# Substitutions in a minibinder against HypA

The target was hydrogenase maturation factor HypA from Chloroflexota.

Target sequence: MHELSVTEHILNLALQYAEKNQATRVTDIYLVIGRLSSFVDDSIQFYWDLISQNTLCEGAALHFERVPARLLCLNCEQEFEIHTELAPCPNCFSTRVKVLTGEEFYLDSIAIETTTEKENEQSSDHC

Starting minibinder sequence: QRRRPPVVHIPTYVIELDGDLLVVVVRQGDKPPVVLRRFRRDDPAYTREAAERLFDEYMRGFLAQ

In silico complex, binder last:
């Protein structure tokens, strides 16, 4: 999976939702990345700085939240955490595990500016 | 209406444990969560790809409104 194509997808989502919400600017981008994900913050940041120019997201701060990798052992039913790589259950050494968290990469939210200072003249509130 | 800087939440899915079940749940900010599917813990039909397909179909229906 290319960091550029994922970054483009995130930018397009951010712009789509900013527009739906009448944003004049996006100030912050909140990303969630699992620790088992192969994505590198610096690569995402590099492509973001390039492709976000001349968009509502230009100059927006990226925030990376790392989600720990949590697994469920199907043999002994214990949940366990791993650091960076898949590993067998530390209790029974079974490899029958399922990943609960740690593979994520998604846009959680954006912070926007709107024409809020002009909202009192926009009369959806009927004065 | 105390507006902090407006934050717009995008829907996502997460996998949660509920007793003996793996639950595919859509979350979006503080909106009520939406359960897409429940799987038994050892169900071979559960894969990350299956959860993604469920979420994609949810988003298609959501966006069609």
């Amino acid at each position: 999976m290319h960091e550029l194509s994922v970054t483009e997808h995130i930018l397009n989502l951010a712009l789509q939702y900013a527009e739906k919400n009448q944003a004049t600017r996006v100030t912050d981008i909140y990303l969630v990345i699992g620790r088992l994900s192969s994505f590198v913050d610096d690569s995402i940041q590099f492509y973001w700085d390039l492709i976000s120019q001349n968009t509502l997201c230009e100059g927006a701060a990226l925030h990376f939240e790392r989600v720990p990798a949590r697994l469920l052992c199907l043999n002994c039913e214990q949940e366990f955490e791993i650091h960076t790589e898949l590993a067998p259950c530390p209790n029974c050494f079974s490899t029958r595990v399922k990943v609960l968290t740690g593979e994520e990469f998604y846009l959680d939210s954006i912070a926007i500016e709107t024409t809020t200072e002009k909202e009192n003249e926009q009369s959806s509130d009927h004065c | 209406q105390r507006r902090r800087p407006p934050v717009v939440h995008i829907p996502t899915y997460v996998i949660e444990l509920d007793g003996d079940l793996l639950v595919v749940v859509v979350r979006q900010g503080d909106k009520p969560p939406v359960v897409l599917r429940r799987f038994r813990r050892d169900d071979p039909a559960y894969t990350r790809e299956a959860a993604e397909r469920l979420f994609d179909e949810y988003m298609r229906g959501f966006l069609a409104q």

Every structure and every effect on binding described here came from a prediction model, and none was measured.

## 1. H9R

With H9R, predicted binding held steady. Histidine 9, on the binder's first strand, had rested against target S109, whereas the arginine formed a salt bridge with target D108. Trading one contact for the other brought no clear gain, so the starting sequence remained the working design.

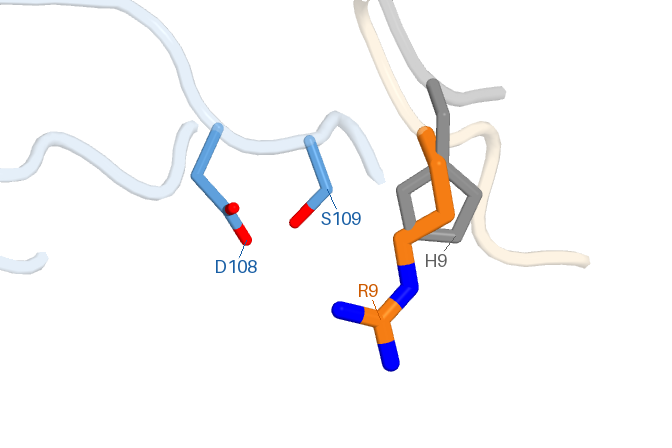
H9R beside target D108 and S109, with the old side chain in gray, the new one in orange and target residues in blue. In every panel, a dashed line is a polar contact in that particular model; the description keeps to bonds found in a majority of the models.

## 2. V7S

Computed affinity stayed about level as a result of V7S. This first-strand valine had only grazed target S109, I110 and A111, and serine kept a faint contact with I110. The backbone hydrogen bond between binder P6 and target I112 also disappeared, at no evident cost. The working design kept valine.

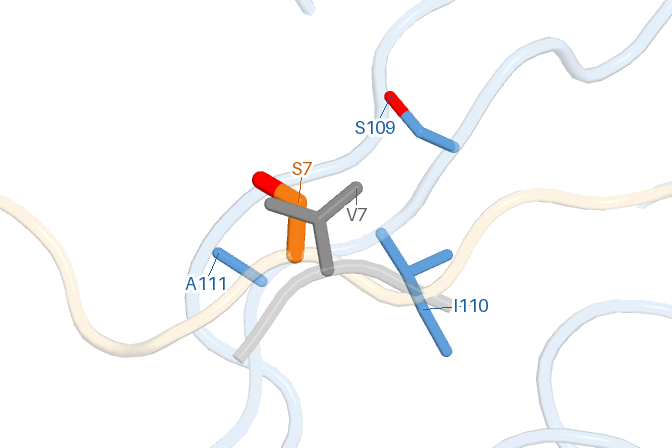
V7S with target S109, I110 and A111.

## 3. T12V

T12V left predicted binding to the target unchanged. On the binder's second strand, threonine and valine both lay against target Y106. The two side chains have nearly the same branched shape, which suggests that this contact did not need the threonine hydroxyl. The mutant was not carried forward.

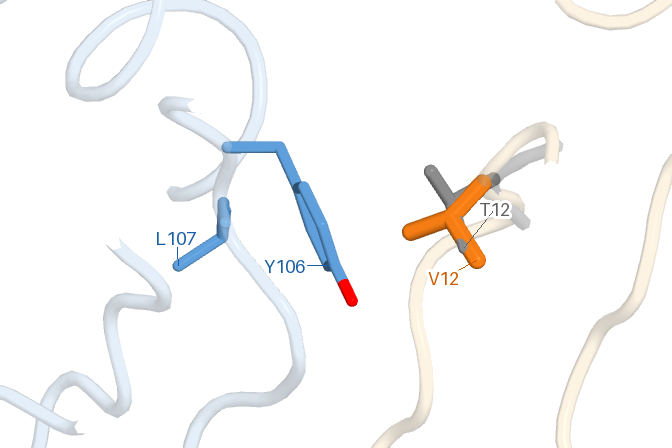
T12V with target Y106 and L107.

## 4. H9Q

Given H9Q, the model expected unaltered binding. Where histidine had leaned on target S109, glutamine merely brushed Y17, D108 and S109, and binder L22 lost its contact with target K98. Together with H9R, this implied that the side chain at position 9 contributed little. Histidine stayed.

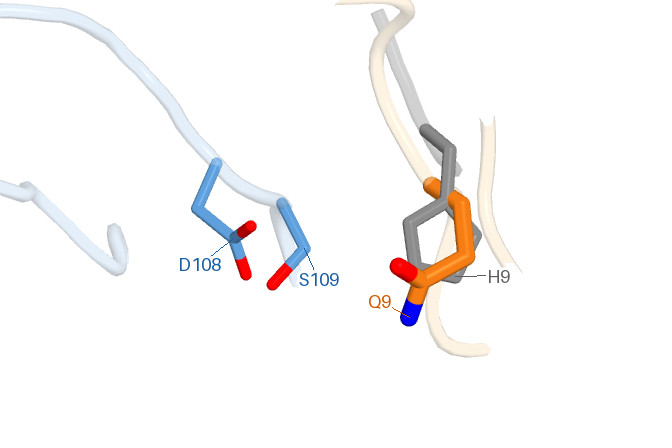
H9Q with target D108 and S109.

## 5. L17N

The next mutant carried L17N, and modelled binding was unaffected by it. The second-strand leucine had nestled against target L72, E79 and L100, while the polar asparagine only skimmed L72, E77 and E79. Binder L22 again parted from target K98. These contacts appeared dispensable, but with nothing gained the substitution was set aside.

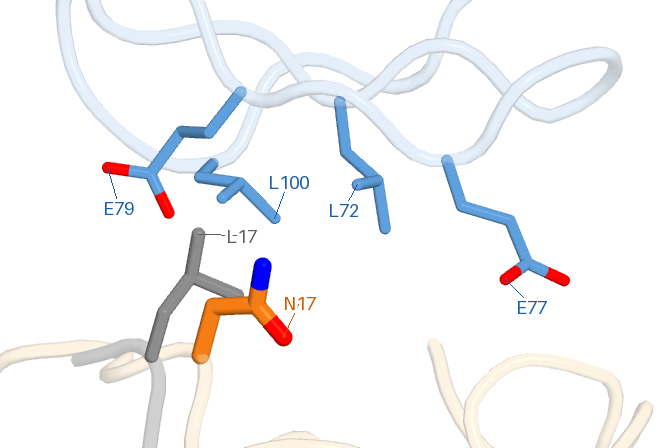
L17N with target L72, E77, E79 and L100.

## 6. V8S

V8S was predicted to be neutral for binding. The first-strand valine had sat among target Y17, N21, I110 and I112, its backbone hydrogen-bonded to that of I110. The mutant bound in a different pose, with serine against target L13 and its backbone paired with L107. Because the binder had moved, the result did not show that serine could fill valine's original place. The working design kept V8.

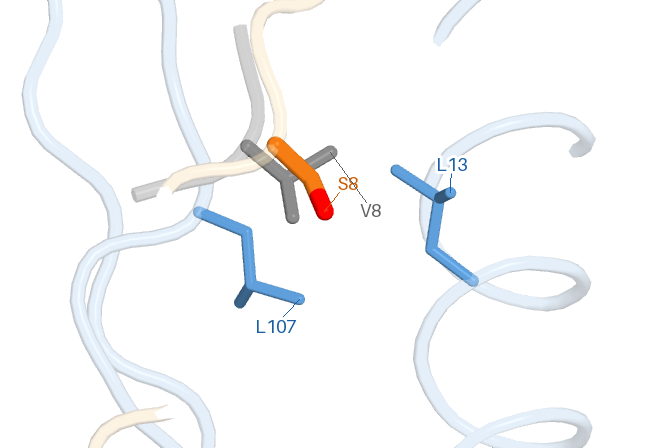
V8S with target L13 and L107, the old binder superimposed on the new pose.

## 7. R41I

With R41I, predicted binding improved. In this binder loop, arginine had lain against target L72 and made a backbone hydrogen bond to K98. Isoleucine preserved both interactions and added contact with target E77. Elsewhere, binder L17 lost touch with target L100, as did binder L22 with target K98.

A compact, branched hydrophobic side chain may have fitted the surface around L72 better than a long, charged one, even with a glutamate nearby. This mutant became the working design.

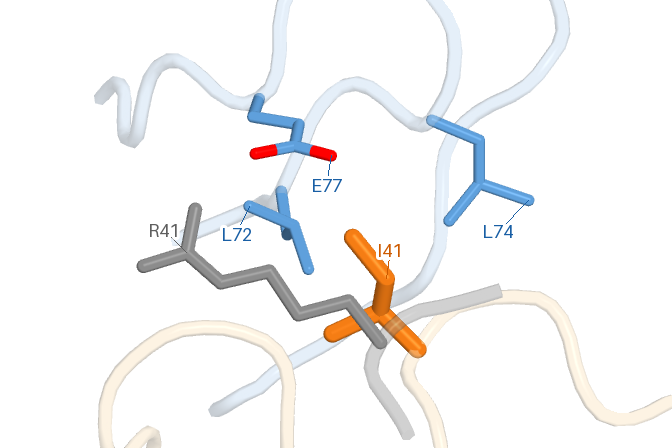
R41I with target L72, L74 and E77.

## 8. R4P

Expected affinity held after R4P. Near the binder's N terminus, arginine had made only glancing contact with target E117, and proline found no consistent partner. There was apparently little to lose here, and the substitution was not kept.

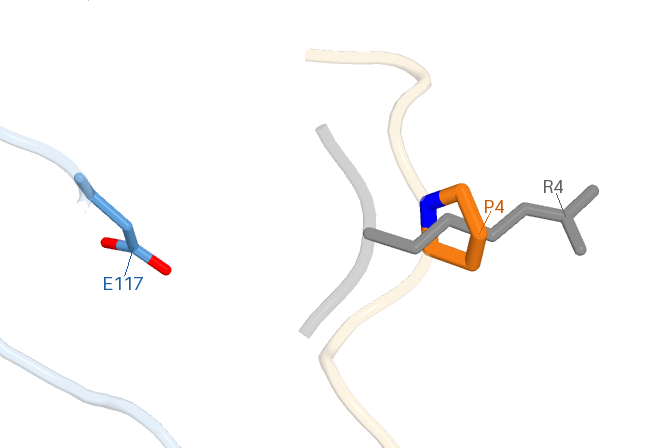
R4P with target E117.

## 9. R48E

R48E weakened predicted binding to the target. From the binder's helix, arginine had lain alongside target E103 and formed a salt bridge with it. Glutamate instead put two negative charges close together. The backbone hydrogen bonds from binder I41 and D43 to target K98 were also lost, although binder I15 gained a backbone hydrogen bond to target R70 and a contact with L100. Replacing attraction with repulsion probably contributed to the decline, and R48 was retained.

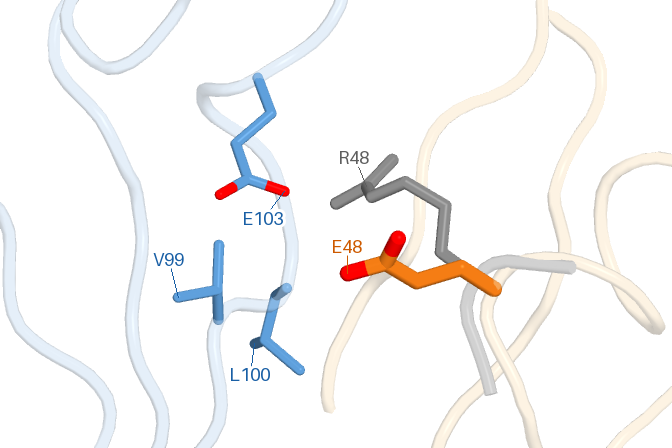
R48E with target V99, L100 and E103.

## 10. V8D

Given V8D, the model expected greatly diminished binding. Valine's contacts with target Y17, N21, I110 and I112 vanished as the pose changed, leaving aspartate against L13 with its backbone bonded to L107.

Burying a charge in the largely nonpolar original site would probably have been costly. Serine had made the same new contacts without penalty, though before R41I was adopted, so the shift alone did not explain the loss. The mutant was discarded.

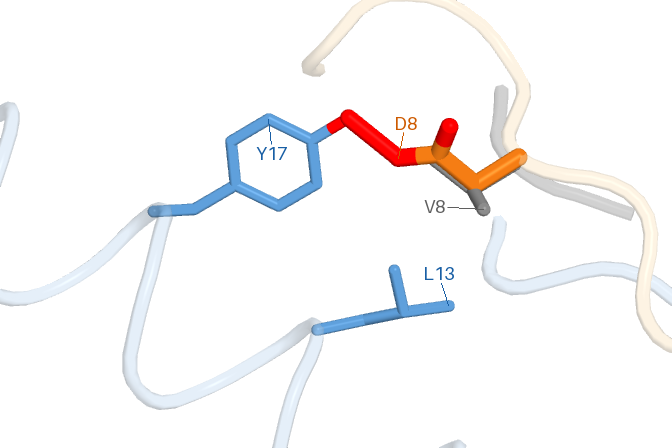
V8D with target L13 and Y17, the old binder superimposed on the new pose.

## 11. L17H

When L17H was examined, computed binding was unaffected. In the working design, leucine rested on target L72 alone. Histidine reached target L72, E79 and L100 and hydrogen-bonded to E79, showing that a fuller set of contacts need not bring a better prediction. Leucine remained.

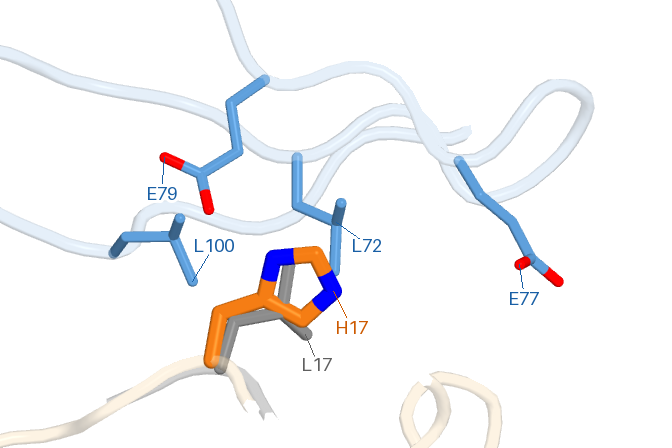
L17H with target L72, E77, E79 and L100.

## 12. I41W

I41W was unfavorable for predicted binding. Tryptophan kept isoleucine's contacts with target L72 and E77 and extended to L74, but the backbone hydrogen bond to target K98 was gone. Binder I15 and L22 gained contact with target L100, and I15 a backbone hydrogen bond to R70, without making up the difference.

Both arginine and isoleucine had allowed the K98 bond, so the bulky ring may have pushed the loop out of position. The working design kept I41.

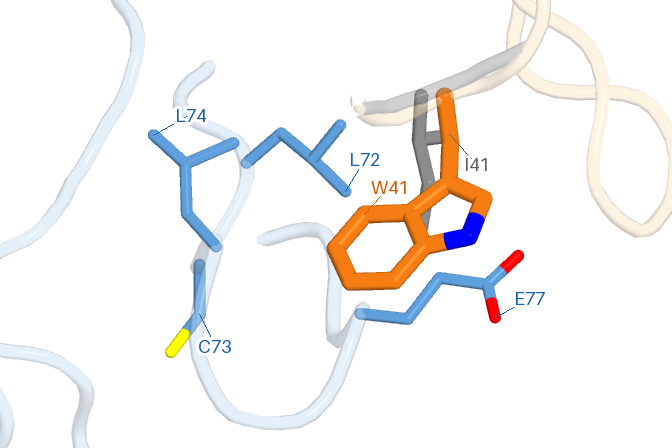
I41W with target L72, C73, L74 and E77.

## 13. R2N

With R2N, modelled binding held steady. Arginine had scarcely reached target E117, and asparagine made no lasting contact. As with R4P, the binder's N-terminal arginine seemed to add little, and the working design did not change.

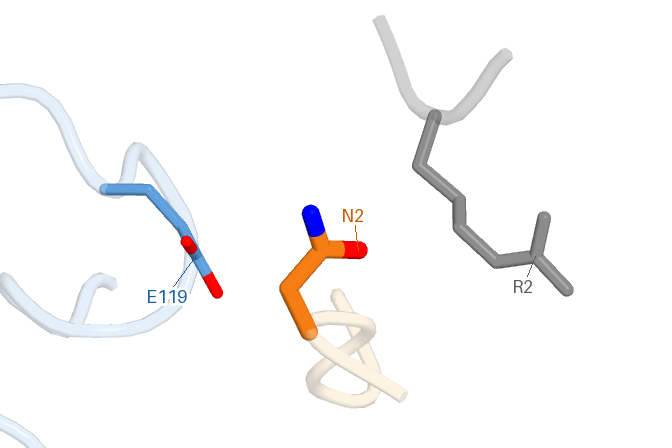
R2N with target E119, the old binder superimposed on the new pose.

## 14. R48Q

As a result of R48Q, predicted affinity decreased. The salt bridge to target E103 gave way to a faint contact, and binder D43 lost its backbone hydrogen bond to target K98. Glutamine is uncharged, so repulsion was not needed to produce a decline. Both substitutions at position 48 removed the salt bridge and disturbed bonding to K98, making these the likely shared causes. Arginine stayed.

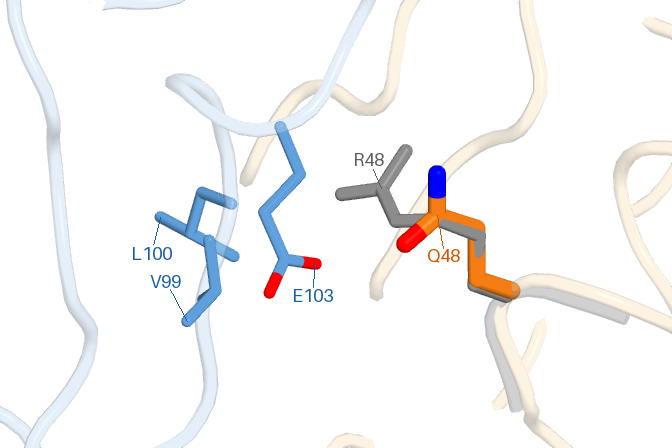
R48Q with target V99, L100 and E103.

## 15. V8A

V8A sharply weakened computed binding to the target. Alanine kept the backbone pairing with target I110 and the contact with Y17, but no longer filled the space against N21, I110 and I112. Nearby, binder I10 lost contact with target S109 and I110, and binder P11 with Y17. New hydrogen bonds from binder H9 and Q28 to target Y17, and a contact between binder I15 and target L100, did not compensate.

In this pose, backbone pairing apparently needed the support of valine's larger nonpolar side chain. The tolerated serine mutant had bound in another arrangement. V8 was retained.

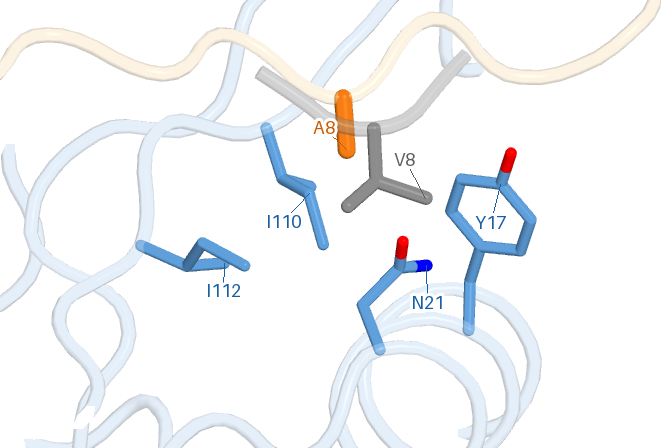
V8A with target Y17, N21, I110 and I112.

## 16. F62E

Given F62E, the model expected improved binding. On the binder's helix, phenylalanine and glutamate alike made only marginal contact with target Y17 and K20, while neighboring binder L63 gained a contact with target Q16.

The contacts did not clearly explain the gain. A negative charge near K20 or a small adjustment of the helix may have helped, but no salt bridge appeared. F62E joined R41I in the working design.

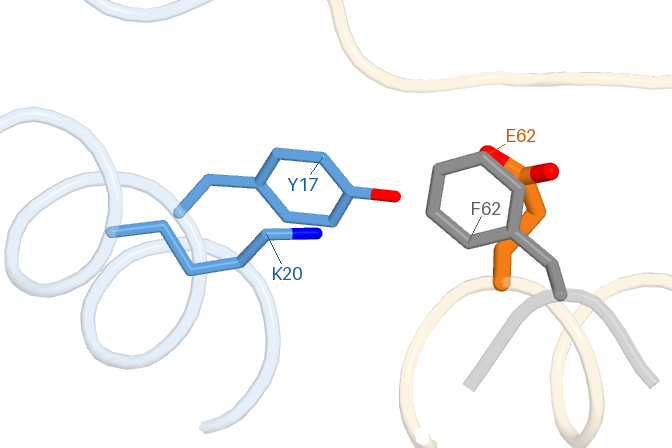
F62E with target Y17 and K20.

## 17. D43W

Here the substitution was D43W, and predicted binding was diminished by it. Aspartate, in the same binder loop as I41, had made a backbone hydrogen bond to target K98, which tryptophan only brushed. Binder I41 also lost its own bond to K98 and its contact with target E77. As with I41W, a large ring seemed to unsettle the loop's backbone, and the mutant was dropped.

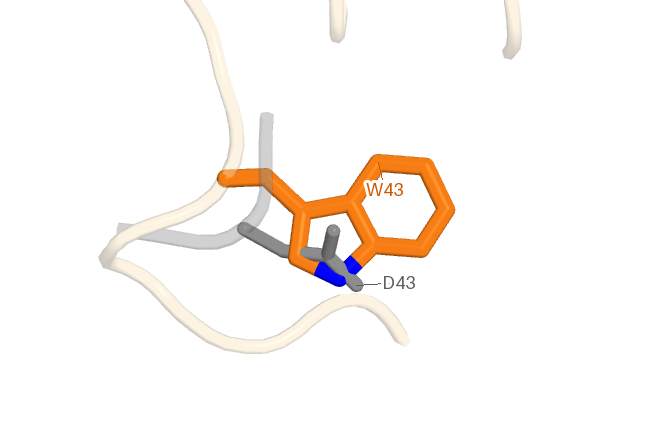
D43W, with no target residue near enough to be drawn.

## 18. P6G

P6G was neutral for modelled binding. Just before the binder's first strand, glycine gave up proline's packing against target I112 but preserved the backbone hydrogen bond to it. Binder Q1 now met target T115, binder R2 paired its backbone with target T116, and binder R3 approached the like-charged target R25. These changes may have been minor or may have offset one another. Proline stayed.

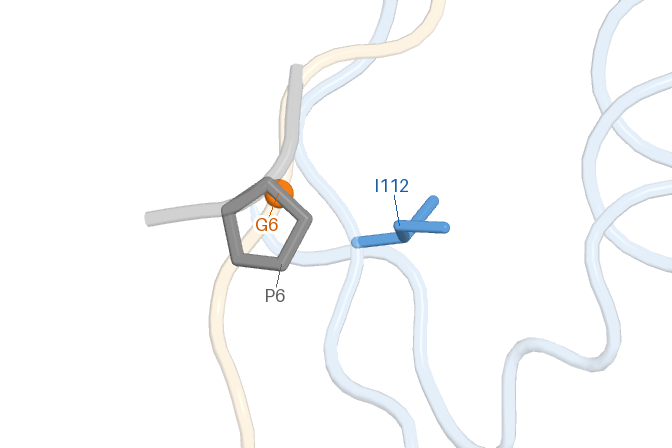
P6G with target I112.

## 19. L17R

With L17R, predicted binding held steady. Leucine's contact with target L72 was replaced by salt bridges with target E77 and E79 and a hydrogen bond to the E77 backbone. The charges were complementary, but surface salt bridges compete with water, which may explain why arginine did no better than leucine. The substitution was not adopted.

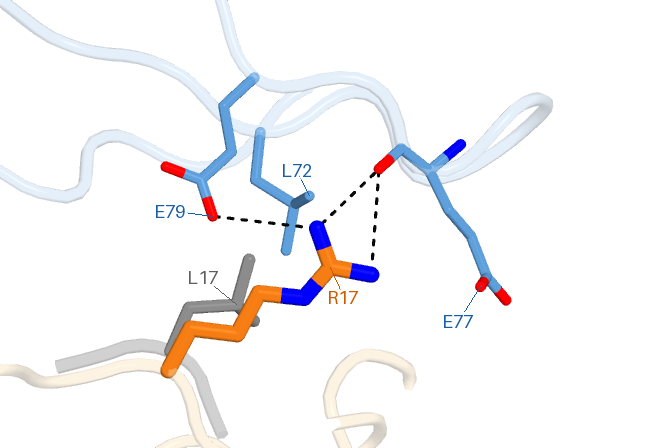
L17R with target L72, E77 and E79.

## The final design

The best design carried R41I and F62E. Its predicted binding was far better than that of the starting design, and its interface was modelled with confidence.

Final sequence: QRRRPPVVHIPTYVIELDGDLLVVVVRQGDKPPVVLRRFRIDDPAYTREAAERLFDEYMRGELAQ

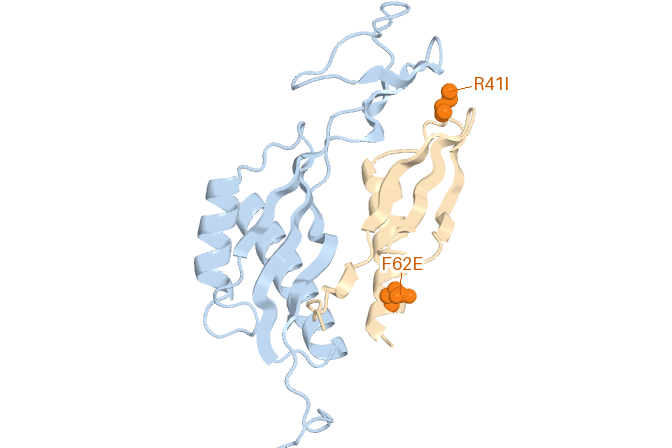
The whole final complex, with the target in pale blue, the binder in pale orange and the substituted side chains I41 and E62 as orange spheres.

## What HypA wants from a binder

The predictions favored a binder strand paired with the target's backbone, through binder V8 to target I110 and binder I10 to target D108. In this pose, position 8 called for a nonpolar side chain large enough to fill the space among target Y17, N21, I110 and I112. Alanine and aspartate were very costly, and serine was tolerated only with a different pose.

They also favored a moderately sized hydrophobic residue, isoleucine, at binder position 41 against target L72 and E77, with D43 retained and the loop's backbone bonded to target K98. Tryptophan was unfavorable at both loop positions. On the binder's helix, position 48 did best with positively charged arginine facing target E103, and neutralizing or reversing that charge weakened predicted binding. Glutamate was preferred to phenylalanine at position 62, for reasons that remained uncertain.

Binder positions 2, 4, 6, 7, 9, 12 and 17 accepted the substitutions tried without benefiting, even from new salt bridges. Overall, the predictions favored protecting the fit at V8, the loop's bonds to target K98 and the charge pair at R48 over simply adding contacts.